Target, an esterase from Cytophagales: MRAPLVFGPAGFGFYQVDFSSGKPVFNHAQQLVGQRLLLRFMQEASAQYGIPVGQVYLLGFSQGAIMAYDVALTYPAQVRGVLAFSGRMLAESRQHHAPTAEIQRVQFFLSHGRYDDKLPAFYADEAVDFLKTVGIAPRYEAFEGGHEVSVQGLTAARQWLAQQP

Starting nanobody: QVQLQESGGGLVQAGGSLRLSCAASGTSFSSYASGWYRQAPGKERELVAGIINGVLKMYADSVKGRFTISRDNAKNTVYLQMNSLKPEDTAVYYCAVGDGLTELLLGLFDYWGQGTQVTVSS

Co-folded model of the target and the binder:
């Protein structure tokens, strides 16, 4: 049997890994469009592979991680876990999440560079703090680096995935 | 659909350099993620270096500062420049090509090369 299905937002998750200048900007309408597309992709992929709804892990980097948090907090019955690389859990997502008891089924892995100048590391701290307030103990792997994915972060994520029921 | 041809392996003395190449061919194919893996006898295959979308690069701690991954889009080729080679770098090196970070995370690429031997003598 293959490992659990892991999908990035918008199919491949990291198309926008270009580090051009500028801060990420989100608006409500743009966020809603991304959620619906990701949910539809997850449903199609689950049907294609015969995986029950809610057994899919979302993986994202940067903007993809932001979307993964939002989908998991809004539609937790659809998501088994989130692997967030250098992301941010938006205040809107934390304010408008599904009931606490429902999101407790979702597992969270976070990796973040301590010197990230695109999405500062305190965004990971905010996500960890919020998850703890709703009764979720995330796995958090900080590393000595910037806005990037580290091989040790990938290794820890794979080990963490293998430990999930 | 996609065929991967590795080259550039061989025998080299410790402290030396090699450049591995992984040329992708077949119908037009644009790789969003590529990785170099290595497997020494009796050990599990490990990710050595990865590149996503030509710009996001990552390295195992054991090779950081010595190895450089790069991509030549015109030649549809991924390279691994290996400097300051050590005997512990001896392994079969495999390239793999896929669509994104998920393949690098899982090590479950659809397209793998056949491998090229690198032997570093002391």
């Amino acid at each position: 049997m293959r490992a659990p299905l892991v999908f990035g937002p918008a199919g491949f998750g990291f198309y926008q890994v270009d580090f051009s200048s500028g801060k990420p900007v989100f608006n409500h309408a743009q966020q809603l469009v991304g959620q619906r597309l990701l949910l539809r992709f997850m449903q199609e992929a689950s049907a294609q592979y015969g995986i029950p709804v809610g057994q899919v892990y979302l993986l994202g980097f940067s903007q993809g991680a932001i979307m993964a948090y939002d989908v998991a907090l809004t539609y937790p019955a659809q998501v088994r876990g989130v692997l967030a690389f250098s992301g941010r859990m938006l205040a809107e997502s934390r304010q408008h999440h599904a009931p606490t008891a429902e999101i407790q089924r979702v597992q969270f892995f976070l990796s973040h560079g301590r010197y990230d100048d695109k999405l500062p590391a305190f965004y990971a701290d905010e996500a960890v703090d919020f998850l703890k307030t709703v009764g979720i103990a995330p796995r958090y792997e900080a590393f000595e680096g910037g806005h990037e994915v580290s091989v040790q972060g990938l290794t820890a994520a794979r080990q963490w995935l293998a430990q999930q029921p | 659909q996609v065929q991967l041809q590795e080259s550039g392996g061989g025998l080299v003395q410790a402290g030396g350099s090699l450049r591995l190449s992984c040329a992708a061919s077949g119908t037009s194919f644009s790789s969003y993620a590529s990785g170099w893996y290595r497997q020494a006898p009796g050990k599990e295959r490990e990710l050595v270096a990865g590149i996503i979308n030509g710009v996001l690069k990552m390295y195992a701690d054991s090779v950081k500062g010595r190895f450089t991954i790069s991509r030549d889009n015109a030649k549809n080729t991924v390279y691994l420049q290996m400097n300051s080679l050590k005997p512990e770098d001896t392994a079969v090196y495999y390239c793999a090509v896929g669509d994104g970070l998920t393949e690098l995370l899982l090590g479950l690429f659809d397209y793998w090369g056949q491998g090229t031997q690198v032997t570093v003598s002391s």

All structures and binding outcomes here were computed, and none was measured in an assay. Numbering runs sequentially along each chain, not by an antibody scheme.

The site was largely hydrophobic, spanning target helix residues V151, L154, A157, R158 and L161, strand residues L59, F61, L83 and F85, and loop residues F7, E148 and V149. The nanobody met it with CDR2, CDR3 and framework residue L47. Each variant was made from the best design so far, the incumbent.

## Variant 1: T102A + L105I + G107Q

With these CDR3 swaps, the binder was predicted to bind more tightly, and it became the incumbent. I105 kept leucine's contacts with target L59, L154, A157 and R158 and added F85. A102 gave up packing on target V6, while Q107 only grazed R158. The pose shifted, bringing binder M58 against target L154 and costing positions 104 and 105 their backbone hydrogen bonds to R158. Better hydrophobic packing may have compensated, though no swap was isolated.

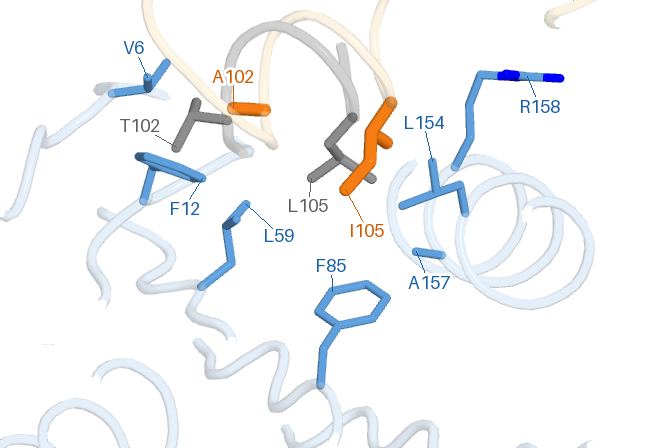
L105I and T102A near target V6, L59, F85 and R158, with old side chains gray, new ones orange and target residues blue. Dashes in these pictures mark polar contacts in a single prediction; the text goes by what most predictions agree on, which may be fewer bonds.

## Variant 2: L56R

When the binder carried L56R in CDR2, its predicted affinity fell sharply. Leucine had rested against target F61, whereas the variant had no reliable pose. A charged side chain probably suited that aromatic surface poorly.

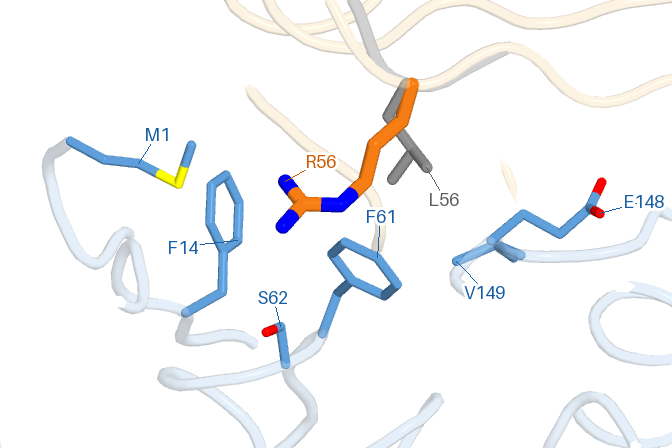
L56R laid onto the earlier pose, near target F61, E148 and V149.

## Variant 3: M58Y + D99E

Given M58Y + D99E, the variant was expected to fall far short of the incumbent in binding, and it could not be placed confidently. In CDR2, M58 had nestled against target V149, V151 and L154, while CDR3's D99 only brushed F12. Rigid tyrosine may have crowded a space that flexible methionine fitted.

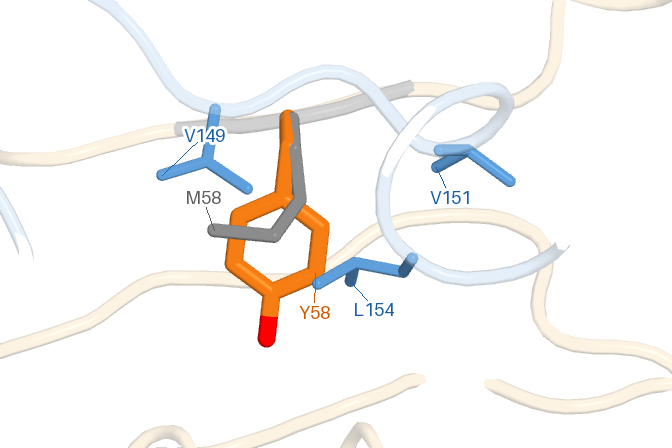
M58Y laid onto the earlier pose, near target V149, V151 and L154.

## Variant 4: K57T + G100S + A102L

These swaps were predicted to loosen binding. The pose shifted, and position 102 traded a slight touch on target L59 for packing against Y15. T57 still skimmed target V149, and S100 lost glycine's faint contact with F12. The larger leucine may have displaced CDR3.

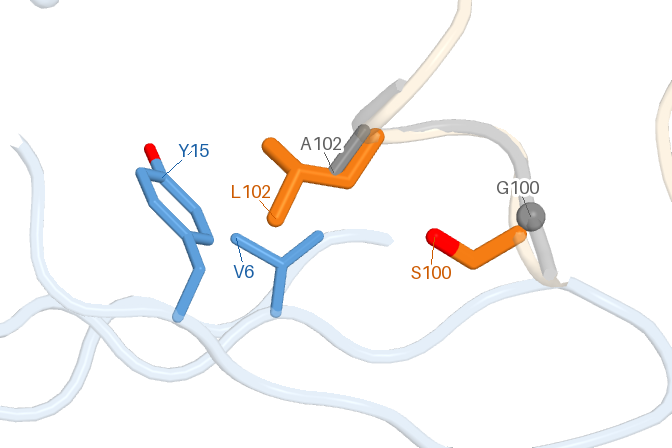
A102L and G100S near target V6 and Y15, with the old binder laid onto the new pose.

## Variant 5: M58N

With M58N in the binder, computed affinity fell. Asparagine kept target V149 and V151 but exchanged L154 for S150. A shorter, polar side chain probably covered this hydrophobic patch less well.

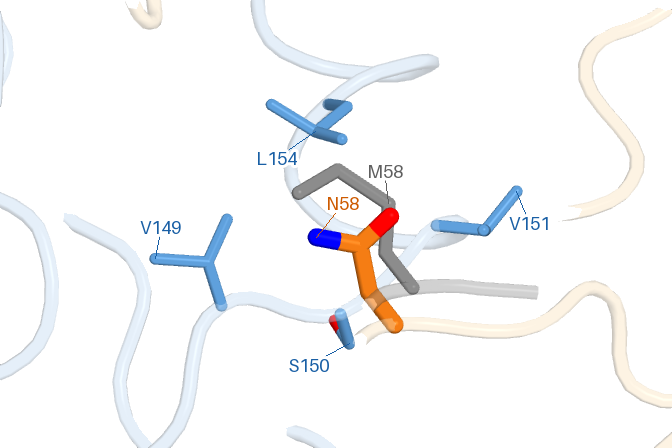
M58N beside target V149, S150, V151 and L154.

## Variant 6: L104F

Given L104F in CDR3, the variant was expected to surpass the incumbent in binding, and it was carried forward. Leucine had scarcely reached target L154, whereas phenylalanine packed against it. The ring's broader surface apparently outweighed binder M58 losing target V151 as the pose shifted.

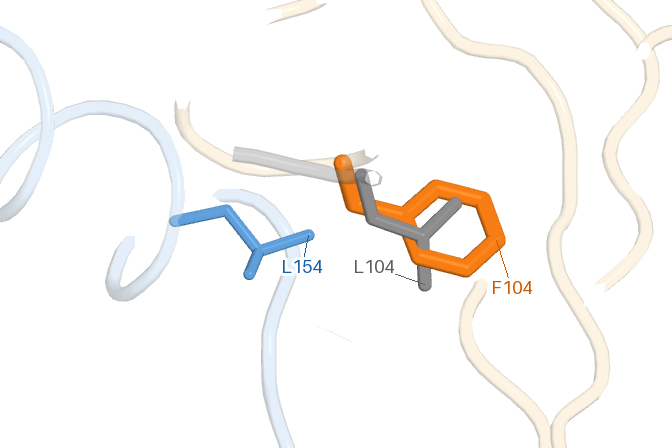
L104F beside target L154.

## Variant 7: L56M + A102G

This pair was modelled as binding more loosely. M56 kept target F61 and added V149, while G102 grazed target F26 as well as L59. These contacts did not explain the loss.

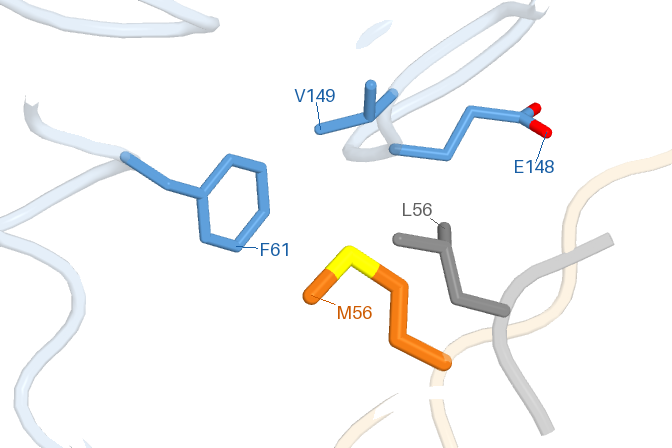
L56M beside target F61, E148 and V149.

## Variant 8: L101E + I105S

When the binder carried L101E + I105S, predicted affinity dropped steeply, and no dependable pose emerged. Both original CDR3 residues had packed against target L59, F85 and L154, among others. Charged glutamate and small, polar serine probably stripped the interface of its hydrophobic core.

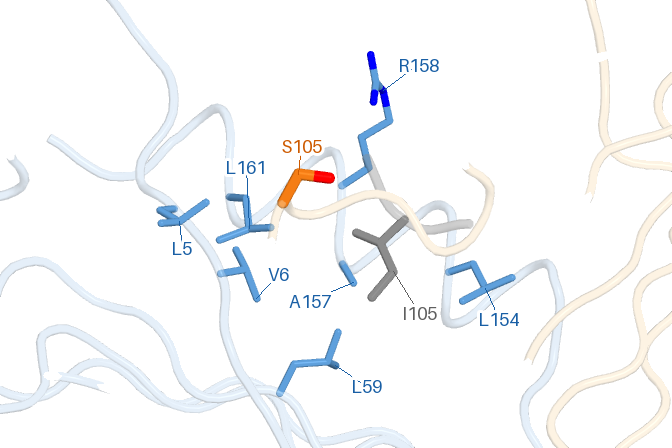
I105S laid onto the earlier pose, near target L59, L154, A157 and R158.

## Variant 9: I105V

Given I105V, the variant was expected to bind about as well as the incumbent, which stayed. Valine lost target L154, kept L59, F85, A157 and R158, and gained a backbone hydrogen bond to R158. That bond may have offset the reduced packing.

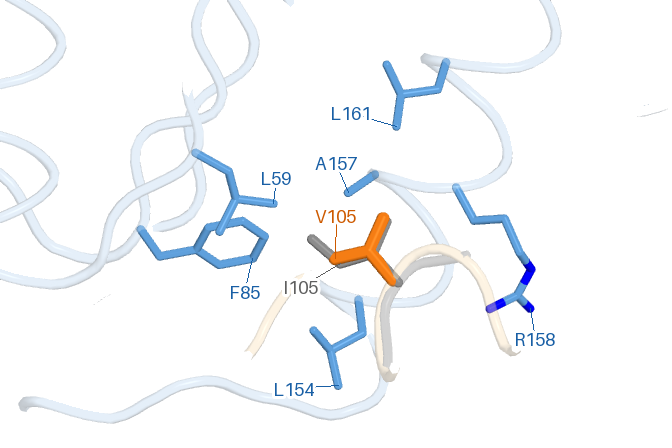
I105V near target L59, F85, L154 and R158, with the old binder laid onto the new pose.

## Variant 10: L56F + F104W + I105L

These swaps were predicted to make binding far looser, leaving no trustworthy pose. Binder L56 had contacted target F61, F104 had contacted L154, and I105 had filled the patch around F85. Leucine at 105 had been accommodated in the starting design, so the enlarged side chains at 56 and 104 were the likelier culprits.

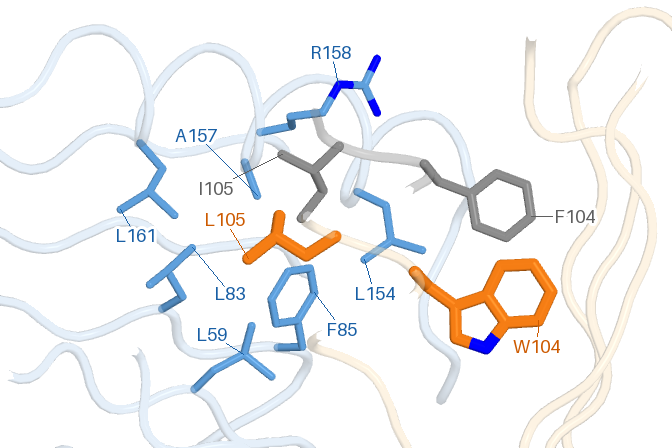
I105L and F104W near target L59, F85, L154 and R158.

## Variant 11: L56I

With L56I in the binder, computed affinity held roughly steady, and the incumbent stayed. Isoleucine lay against target F61 as leucine had, suggesting that either branched aliphatic shape served.

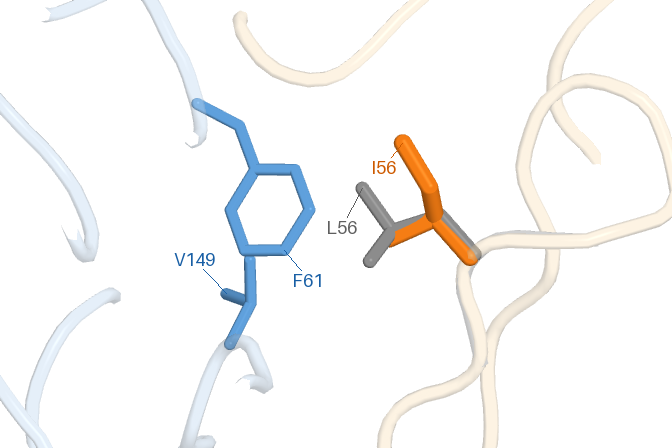
L56I near target F61 and V149, with the old binder laid onto the new pose.

## Variant 12: G100S + L106T

Given these CDR3 swaps, the variant was expected to bind better than the incumbent, and it took over. L106 had only brushed target R158 and L161; in the shifted pose, T106 made a backbone hydrogen bond to R158. Position 100 had no stable contact before or after. The new bond plausibly helped, though either swap could have reshaped the loop.

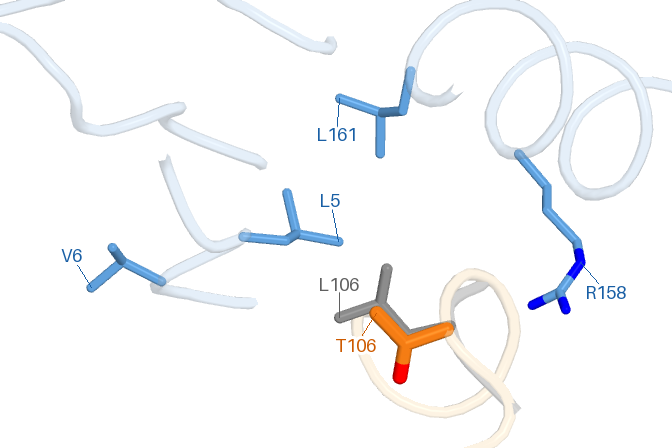
L106T near target L5, V6, R158 and L161.

## Variant 13: M58Y + S100H + A102Y

This combination was predicted to bind much more loosely and gave no reliable pose. Binder M58 had packed against target V149, A102 had grazed L59, and S100 had lacked a steady partner. Added bulk may have obstructed the fit. M58Y again accompanied a large loss, but was not isolated.

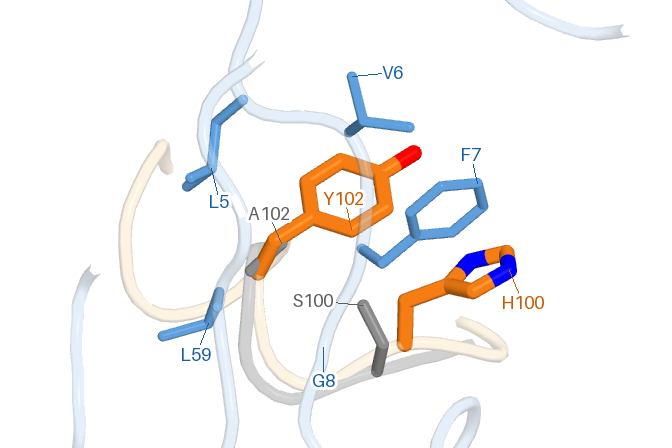
A102Y and S100H laid onto the earlier pose, near target V6, F7 and L59.

## Variant 14: I105W

When the binder carried I105W, predicted affinity plunged, and the pose became uncertain. Isoleucine had fitted among target L59, F85, L154, A157 and R158, by now also hydrogen bonding to R158 through the backbone. Tryptophan was probably too large for that space.

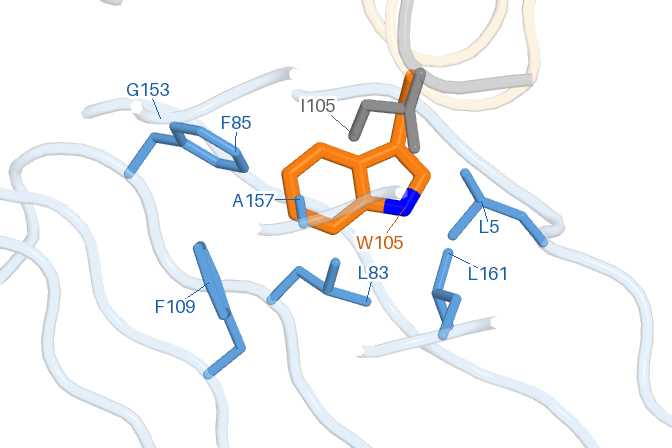
I105W laid onto the earlier pose, near target L83, F85, A157 and L161.

## Variant 15: F104Y + T106N

Given F104Y + T106N, binding was expected to fall far below the incumbent's. Yet the packing on target L154 and the backbone bond to R158 survived a shift in pose, while binder N106 gained target P24 and binder M58 regained V151. The contacts left the loss unexplained, although placing tyrosine's hydroxyl in hydrophobic surroundings may have been costly.

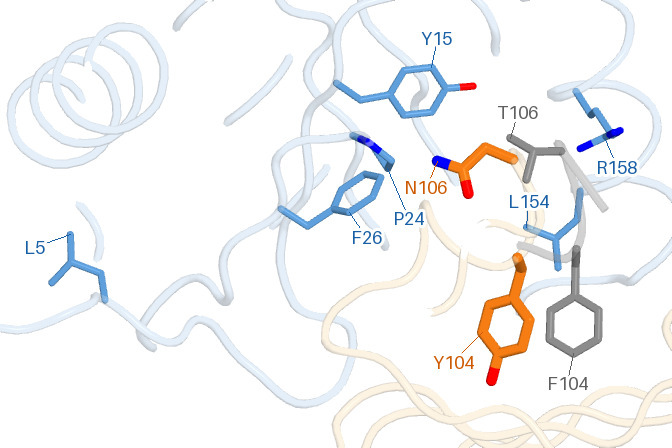
T106N and F104Y near target P24, F26, L154 and R158.

## Variant 16: K57H + L108G

These swaps were predicted to tighten binding, and both were kept. In CDR2, H57 lost lysine's faint touch on target V149, while CDR3 position 108 had no steady contact either way. The pose shifted and brought binder V55 against target F61, so the benefit was probably indirect.

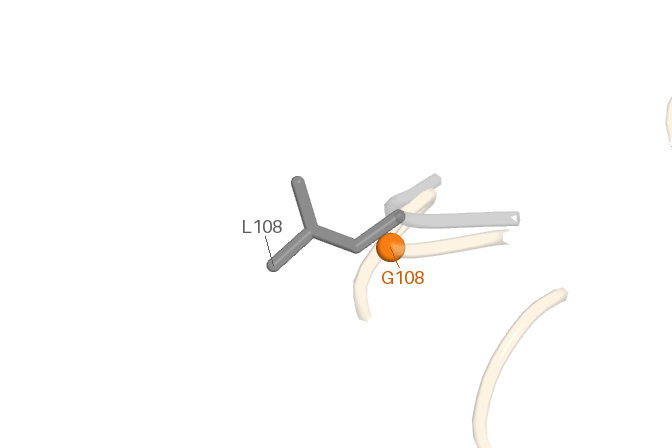
L108G, with no target residue close enough to be drawn.

## The final design

Variant 16 was the overall best, with a confident modelled interface and far better predicted binding than the start. It carried K57H + G100S + T102A + L104F + L105I + L106T + G107Q + L108G.

Final sequence: QVQLQESGGGLVQAGGSLRLSCAASGTSFSSYASGWYRQAPGKERELVAGIINGVLHMYADSVKGRFTISRDNAKNTVYLQMNSLKPEDTAVYYCAVGDSLAEFITQGFDYWGQGTQVTVSS

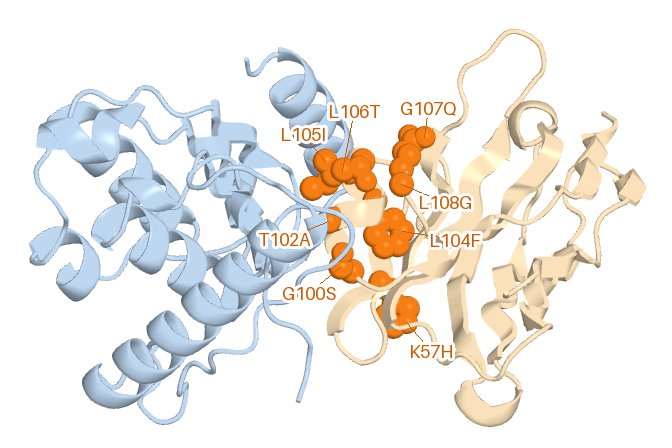
The final complex, with the target pale blue, the binder pale orange and side chains that differ from the start as orange spheres.

The predictions favored a hydrophobic CDR3 core of well-matched size: L101 against target L59 and V149, phenylalanine at 104 against L154, and isoleucine or valine at 105 against L59, F85 and A157. Beside that core, binder I105 and T106 made backbone hydrogen bonds to target R158, and Q107 packed against it.

In CDR2, they favored leucine or isoleucine at 56, joined by V55, against target F61, and methionine at 58 against V149. Framework L47 covered target V151.

They disfavored arginine at binder position 56, asparagine at 58 and tryptophan at 105. Combined swaps also argued, less conclusively, against polar residues at 101 and 105, bulk at 102, tyrosine at 58, and tyrosine or tryptophan at 104.